Editing a helical minibinder against an archaeal HEPN domain

The site on this RiboL-PSP-HEPN domain-containing protein from Archaeoglobus fulgidus poses a problem of mixed chemistry. Its helices carry isoleucines and tyrosines among acidic and basic side chains, so a binder must cover greasy surface while accommodating the charges beside it. Every structure and outcome here is a computational prediction, and no binding has been measured.

The target sequence is: MTRKLGELESLKRTCEKFKEEMVKITGENDIRSRCYDIFTDYLEYFESILTILQDIEKEKRRNWGGKASKQILVSLISAIEYSMRKISEMYPRSPLYYRLKMNRDCVNSKTHSLREIVYASADVGIIDRRLKHSFENLIDIRNLLMHNNAICYADGVKIIGDVRIEMKKYNSISINLKNLLGIIKTAIEIFHRWNVSLANSNSKTVFTLRRL

The starting binder, with 93 residues and three helices, is: MDDLYERRKIMLREMRAQFYLLLKFLKNDVDDDDDDDDDIKEWLDDLKKAGDKFEKDFKKFENSKDSDVYRRINKKFIKNLKKIIKKYRKKKK

Computed backbone of the complex, before any changes:
């Protein structure tokens, strides 16, 4: 049935709410506001694909949702990474911009990874340690799913919002629909917290830079 | 809107690749089962036709710098998927 996919509709409404919040801060035409349209477009596609899979799973009595979960999660996190990269590069008066520019000279790279942006954000005080760890766990799961066919290198547990992912060395991870939706929700929420904090950083920037 | 144009183009490439990989997995699974479920084979064929139409639209406008084109291609694809879902739910009950 579509009961579990009702969370995707709720997430689309959350993206609309977050866009409206960013419009109040940055204006309607700013990438910090408009990036949520990309997330909404992905959620519409994911809803269609997951509906097809649920219908086929009822017919074939198979669990194909796990195979789609990897691609869905990687796609969404890549869209978040793109948005964070563009935002971090477009506002040269932000402390994050200067921190990343300093790091760039040491790395000899034209683009910054999501992990680099997260670490620089923590260094300049835009995010606290809890939010940094949330991003780190999300990045770790994305990297596992992108590489090595999701096969774990070590035993462990990753917590992403309310979702607990158990990893067993040499086993592949599998993400069911409930956990997929929970991870997607958390990814959008932590991106929004980063986005708001960065956008508001002019006053916080002055205080933070004095302590760096 | 050109600051999001590249992401929308990348998004359509990702959707196209993901969709064809999904269809390949589903088709292989149906072929291996070797049962008499012709309704699912017809369903997968309709999905493949929707994917092919999406591919033609993407190739026709691949070098467009208008991000609205990519959004319209996406909306058309999703609309076709929804029609196929509705058709087969009606057939099944």
């Amino acid at each position: 049935m579509t009961r579990k996919l009702g969370e995707l509709e709720s997430l689309k409404r959350t993206c609309e709410k977050f866009k409206e919040e960013m419009v109040k801060i940055t204006g309607e035409n700013d990438i910090r506001s408009r990036c949520y349209d990309i997330f909404t477009d992905y959620l519409e596609y994911f809803e269609s694909i997951l509906t097809i899979l649920q219908d086929i799973e009822k017919e074939k009595r198979r669990n194909w949702g796990g195979k789609a979960s990897k691609q869905i999660l990687v796609s969404l996190i890549s869209a978040i990474e793109y948005s964070m990269r563009k935002i971090s590069e477009m506002y040269p008066r932000s402390p994050l911009y200067y921190r990343l520019k300093m790091n760039r000279d040491c790395v000899n790279s034209k683009t910054h990874s999501l992990r680099e942006i997260v670490y620089a954000s923590a260094d300049v005080g835009i995010i606290d340690r809890r939010l940094k760890h949330s991003f780190e766990n999300l990045i770790d799961i994305r990297n596992l799913l992108m590489h090595n066919n999701a096969i774990c290198y070590a035993d462990g547990v990753k917590i992403i919002g309310d979702v607990r992912i158990e990893m067993k060395k040499y086993n592949s991870i599998s993400i069911n629909l409930k956990n997929l939706l929970g991870i997607i929700k958390t990814a959008i929420e932590i991106f929004h917290r980063w986005n708001v904090s960065l956008a508001n950083s002019n006053s916080k920037t002055v205080f933070t830079l004095r302590r760096l | 809107m050109d600051d999001l144009y590249e992401r929308r183009k990348i998004m359509l490439r990702e959707m196209r690749a993901q969709f064809y990989l999904l269809l390949k997995f589903l088709k292989n699974d149906v072929d291996d089962d070797d049962d008499d479920d012709d309704d699912i084979k017809e369903w997968l064929d309709d999905l493949k036709k929707a994917g092919d139409k999406f591919e033609k639209d993407f190739k026709k406008f691949e070098n467009s710098k208008d991000s609205d084109v990519y959004r319209r291609i996406n909306k058309k694809f999703i609309k076709n998927l929804k029609k196929i879902i509705k058709k087969y739910r009606k057939k099944k009950k």

Each candidate edits the parent, the best design so far, and is compared with it. Edits always refer to binder positions, and the target's residues are marked as such.

The first candidate, R8N/I78R, scores far below the parent. On helix 1, R8 lies against target I38 and forms a salt bridge with target D41, whereas the short, neutral asparagine only grazes the surface. On helix 3, arginine gains a salt bridge to target E44 but gives up the contact of I78 with target Y45. The pose shifts, and either edit could be responsible.

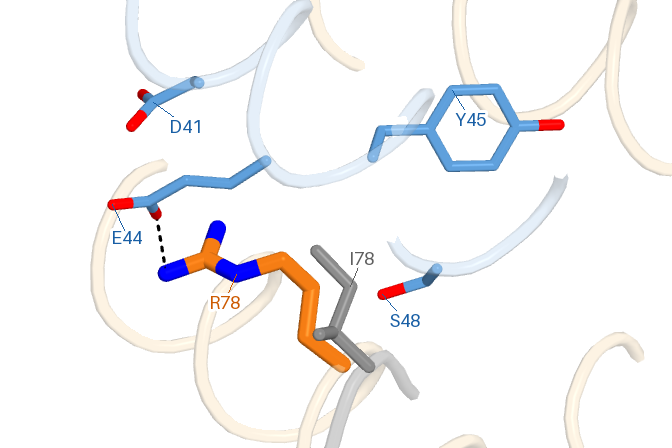
I78R near target D41, E44, Y45 and S48, with the old side chain gray, the new one orange and the target's residues blue. Throughout, dashed lines are the polar contacts of just the one model drawn; the discussion ignores those that don't recur across predictions.

With D29A/K76R, predicted affinity rises. Alanine, late in helix 1, keeps contact with target W64 but loses the aspartate's hydrogen bond to it and the salt bridge to target R62. Position 76 has no lasting contact either way, while binder R71 now reaches target D37 and D41. A small nonpolar group may suit the tryptophan, though the contacts do not clearly explain the gain. Both edits carry forward.

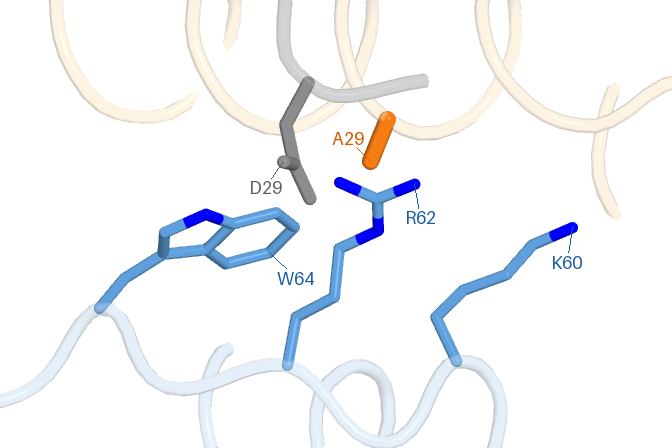
D29A with target K60, R62 and W64.

E14D/I78L is disfavored by the calculation. Aspartate preserves the hydrogen bond to target Y42, and leucine still meets target E44 and Y45. Binder R71 loses its new contacts, but nothing at the edited positions accounts for the decline.

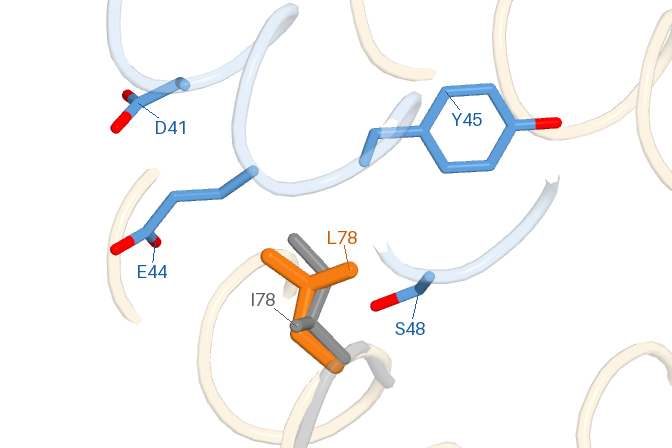
I78L with target D41, E44, Y45 and S48.

L4I/Y88G is predicted to be harmful. Near the start of helix 1, leucine touches target I31, R34 and I38, while isoleucine, branching closer to the backbone, reaches only R34. Glycine removes a faint contact with target E59 and may also destabilize helix 3.

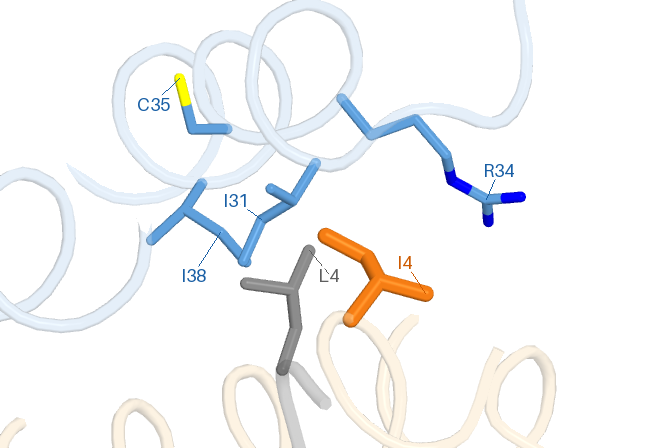
L4I with target I31, R34, C35 and I38.

Q18Y/D35W scores about level with the parent, which stays. Midway along helix 1, tyrosine retains glutamine's hydrogen bonds to target S75 and the backbone of target Q71, and adds contact with target Y45. The loop tryptophan settles against target E59. Binder L26 and A29 lose target W64, however, perhaps offsetting these additions.

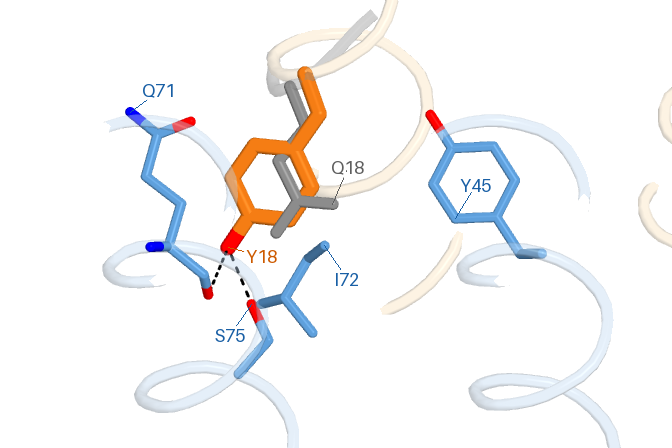
Q18Y with target Y45, Q71, I72 and S75.

Predicted affinity falls sharply with R8Q/E14G. Glutamine cannot keep the salt bridge to target D41 and only brushes target I38. Glycine loses the hydrogen bond to target Y42 and tends to loosen a helix. Both replacements of R8 accompany large drops, suggesting that its length and charge matter, although neither is tested alone.

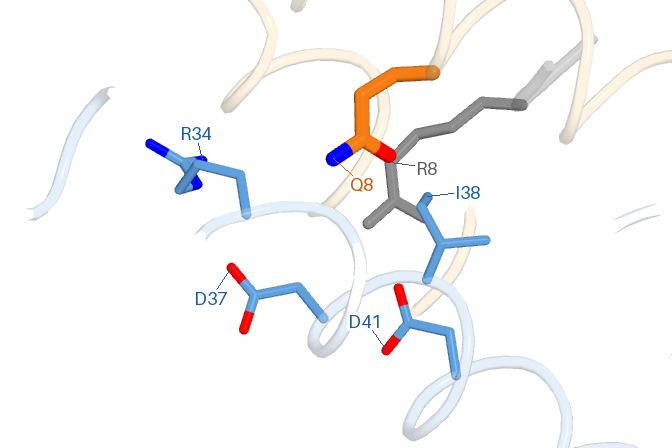
R8Q with target R34, D37, I38 and D41.

R7Y/N74H scores above the parent. R7 lies along target I38, A79 and Y82 and hydrogen-bonds to target Y42. Tyrosine instead nestles among target I31, C35, I38, Y82 and S83, with a hydrogen bond to S83, a plausible fit for a ring with a polar tip in largely nonpolar surroundings. On helix 3, asparagine hardly reaches target D41, whereas histidine hydrogen-bonds to that residue's backbone and to target E44. The pose shifts, bringing binder I10 against target Y82. The credit cannot be divided, and both edits enter the new parent.

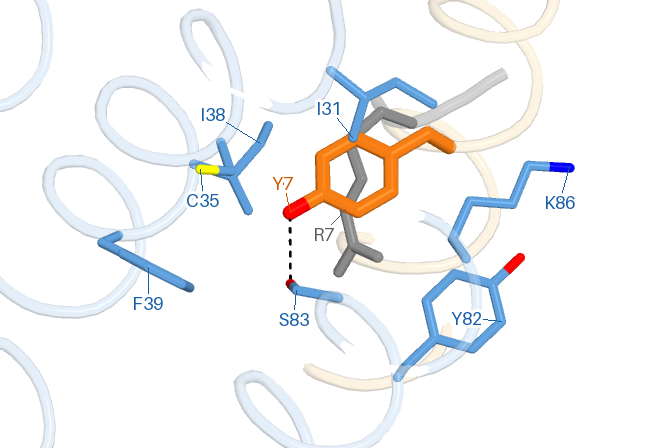
R7Y, with the old binder laid onto the new pose, near target I31, C35, I38, Y82 and S83.

Q18D/Y70R is less likely to bind, by the model. The shorter aspartate trades the hydrogen bond to target Q71 for one to target S75, and neither residue at position 70 steadily engages the target. Binder R8 and M11 also lose contacts, so the cause is uncertain.

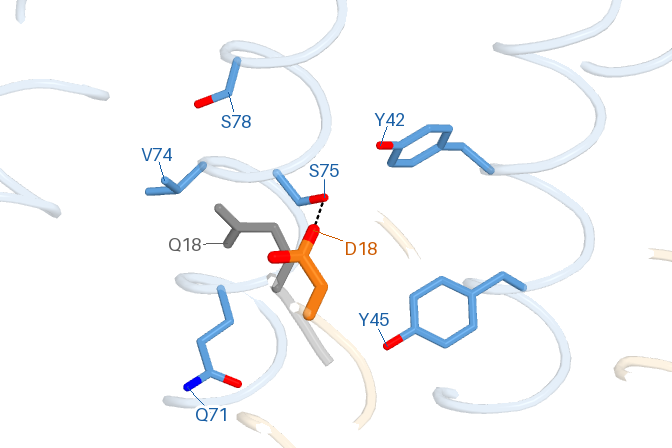
Q18D with target Y42, Y45, Q71 and S75.

L22F/D33A is predicted to be harmless but no better. Phenylalanine keeps leucine's contact with target I49 and exchanges target A68 for L53, so this nonpolar patch seems to accept either shape. Alanine removes only glancing contacts with target R62 and W64. The parent is unchanged.

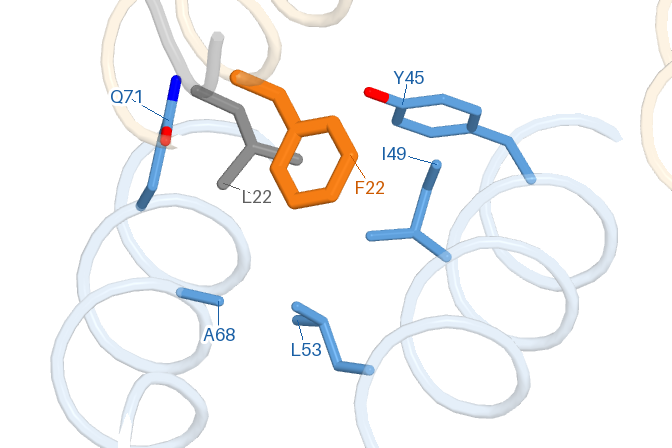
L22F with target I49, L53 and A68.

E14W/Q18D leaves predicted affinity about where it was. In this parent E14 only skims target Y42, while tryptophan spreads over target S78, A79 and Y82. D18 loses the hydrogen bond to target Q71 and makes only faint contacts. The tryptophan may compensate, or Q18D may cost little and the earlier decline may belong to Y70R. Neither edit is kept.

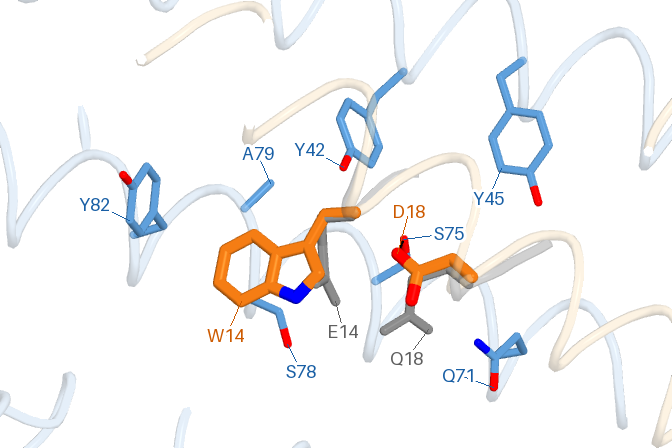
E14W and Q18D with target Y42, Q71, S75, S78, A79 and Y82.

The calculation has no real preference between L21H/V30M and the parent, which remains. Histidine turns a marginal contact with target Q71 into a hydrogen bond, but binder Q18 loses its own bond to that residue, so one may simply replace the other. Methionine rests against target W64, as valine does.

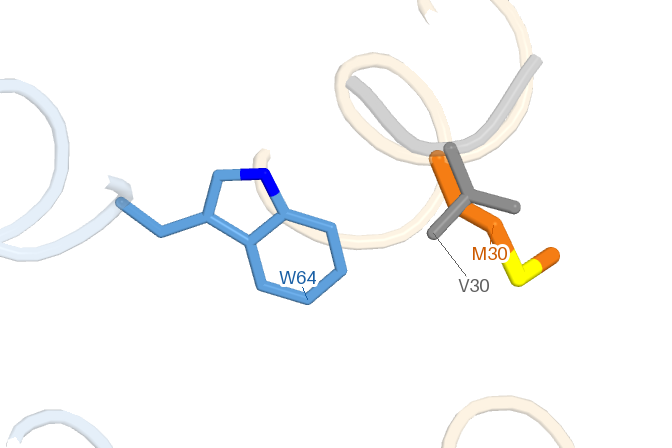
V30M with target W64.

F19M/A29I is strongly disfavored by the calculation. The phenylalanine ring covers target Y45 and I49, while methionine makes only a backbone hydrogen bond to Y45. Isoleucine loses alanine's contact with target W64, and binder L26 loses that tryptophan too. Reduced nonpolar burial at both places is a likely explanation.

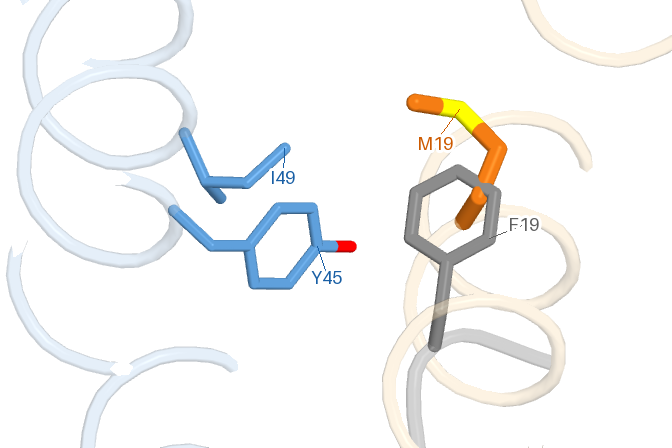
F19M with target Y45 and I49.

F25N/V30I is predicted to be neutral and is not adopted. Asparagine largely withdraws from target Q71, which binder L21 now touches in place of F25. Isoleucine maintains contact with target W64, again suggesting that position 30 tolerates varied nonpolar side chains.

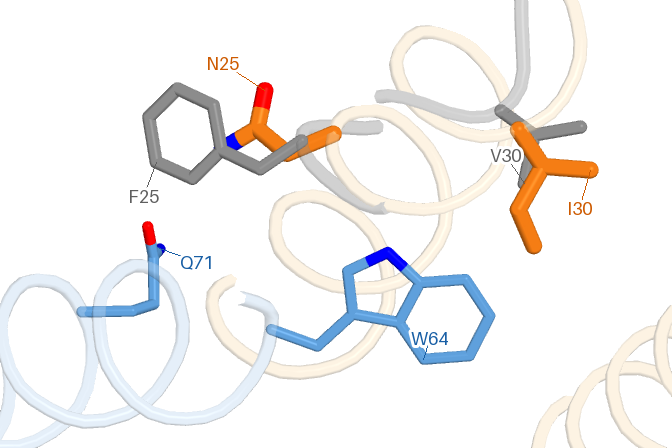
F25N and V30I with target W64 and Q71.

Q18M/K75Y scores below the parent. Methionine touches target Y45, F46, Q71 and I72 but gives up the hydrogen bond to Q71, and position 75 stays clear of the target. Binder Y7 also loses target I31. The missing bond is an incomplete explanation, since E14W/Q18D lacks it too and holds level.

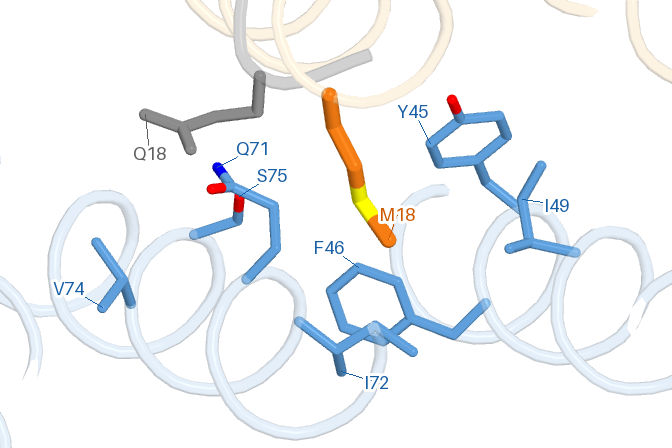
Q18M with target Y45, F46, Q71 and I72.

With I78L/K92D, predicted affinity falls. Leucine again keeps target E44 and Y45, though binder H74 loses its hydrogen bond to E44. At the end of helix 3, aspartate abolishes the lysine's salt bridge to target E59, as expected when an acid replaces a base. Since I78L appears in two declines, it may contribute too.

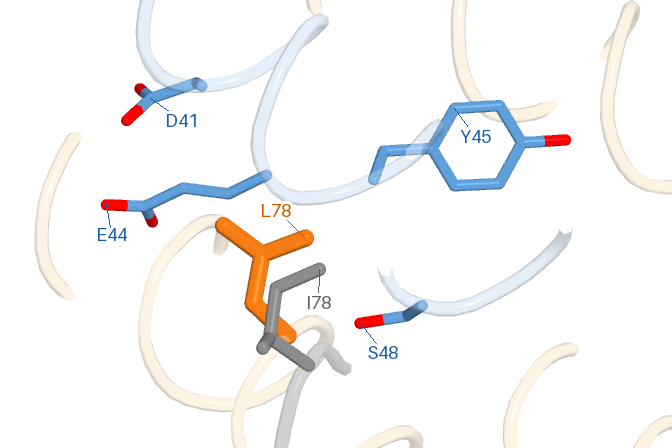
I78L with target D41, E44, Y45 and S48.

The best design overall is R7Y/D29A/N74H/K76R, which scores far above the start and has a confidently predicted interface.

Its sequence is: MDDLYEYRKIMLREMRAQFYLLLKFLKNAVDDDDDDDDDIKEWLDDLKKAGDKFEKDFKKFENSKDSDVYRRIHKRFIKNLKKIIKKYRKKKK

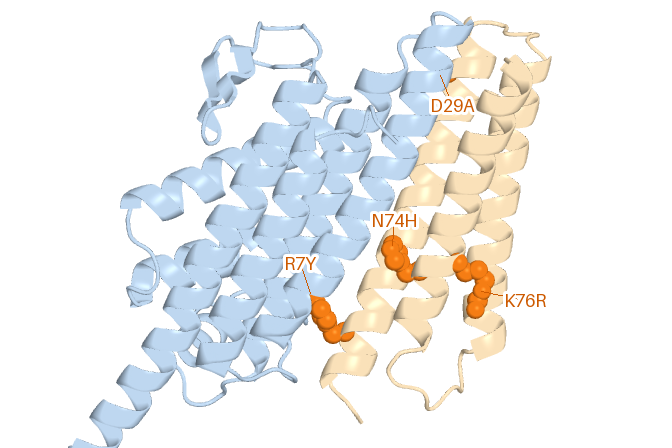
The whole final complex, with the target pale blue, the binder pale orange and side chains that differ from the start as orange spheres.

The predictions favor a nonpolar stripe along binder helix 1: Y7 between target I31 and Y82, M11 and M15 around target Y42, aromatic F19 over target Y45 and I49, and L26 with a small A29 beside target W64. Binder W43, L47, L81 and I85, never edited here, extend the coverage around target I52 and I56. On helix 3, the favored design places H74 within hydrogen-bonding reach of target D41 and E44, I78 against target Y45, and basic R89 and K92 opposite target D55 and E59.

Binder positions 22, 25 and 30 appear tolerant, and position 18 accepts tyrosine as well as glutamine. The calculation disfavors candidates that replace L4, R8, F19 or I78, put glycine in a helix, enlarge A29 to isoleucine or make position 92 acidic. Because every edit comes paired with another, these preferences remain inferences, best supported at R8 and I78, where the pattern repeats.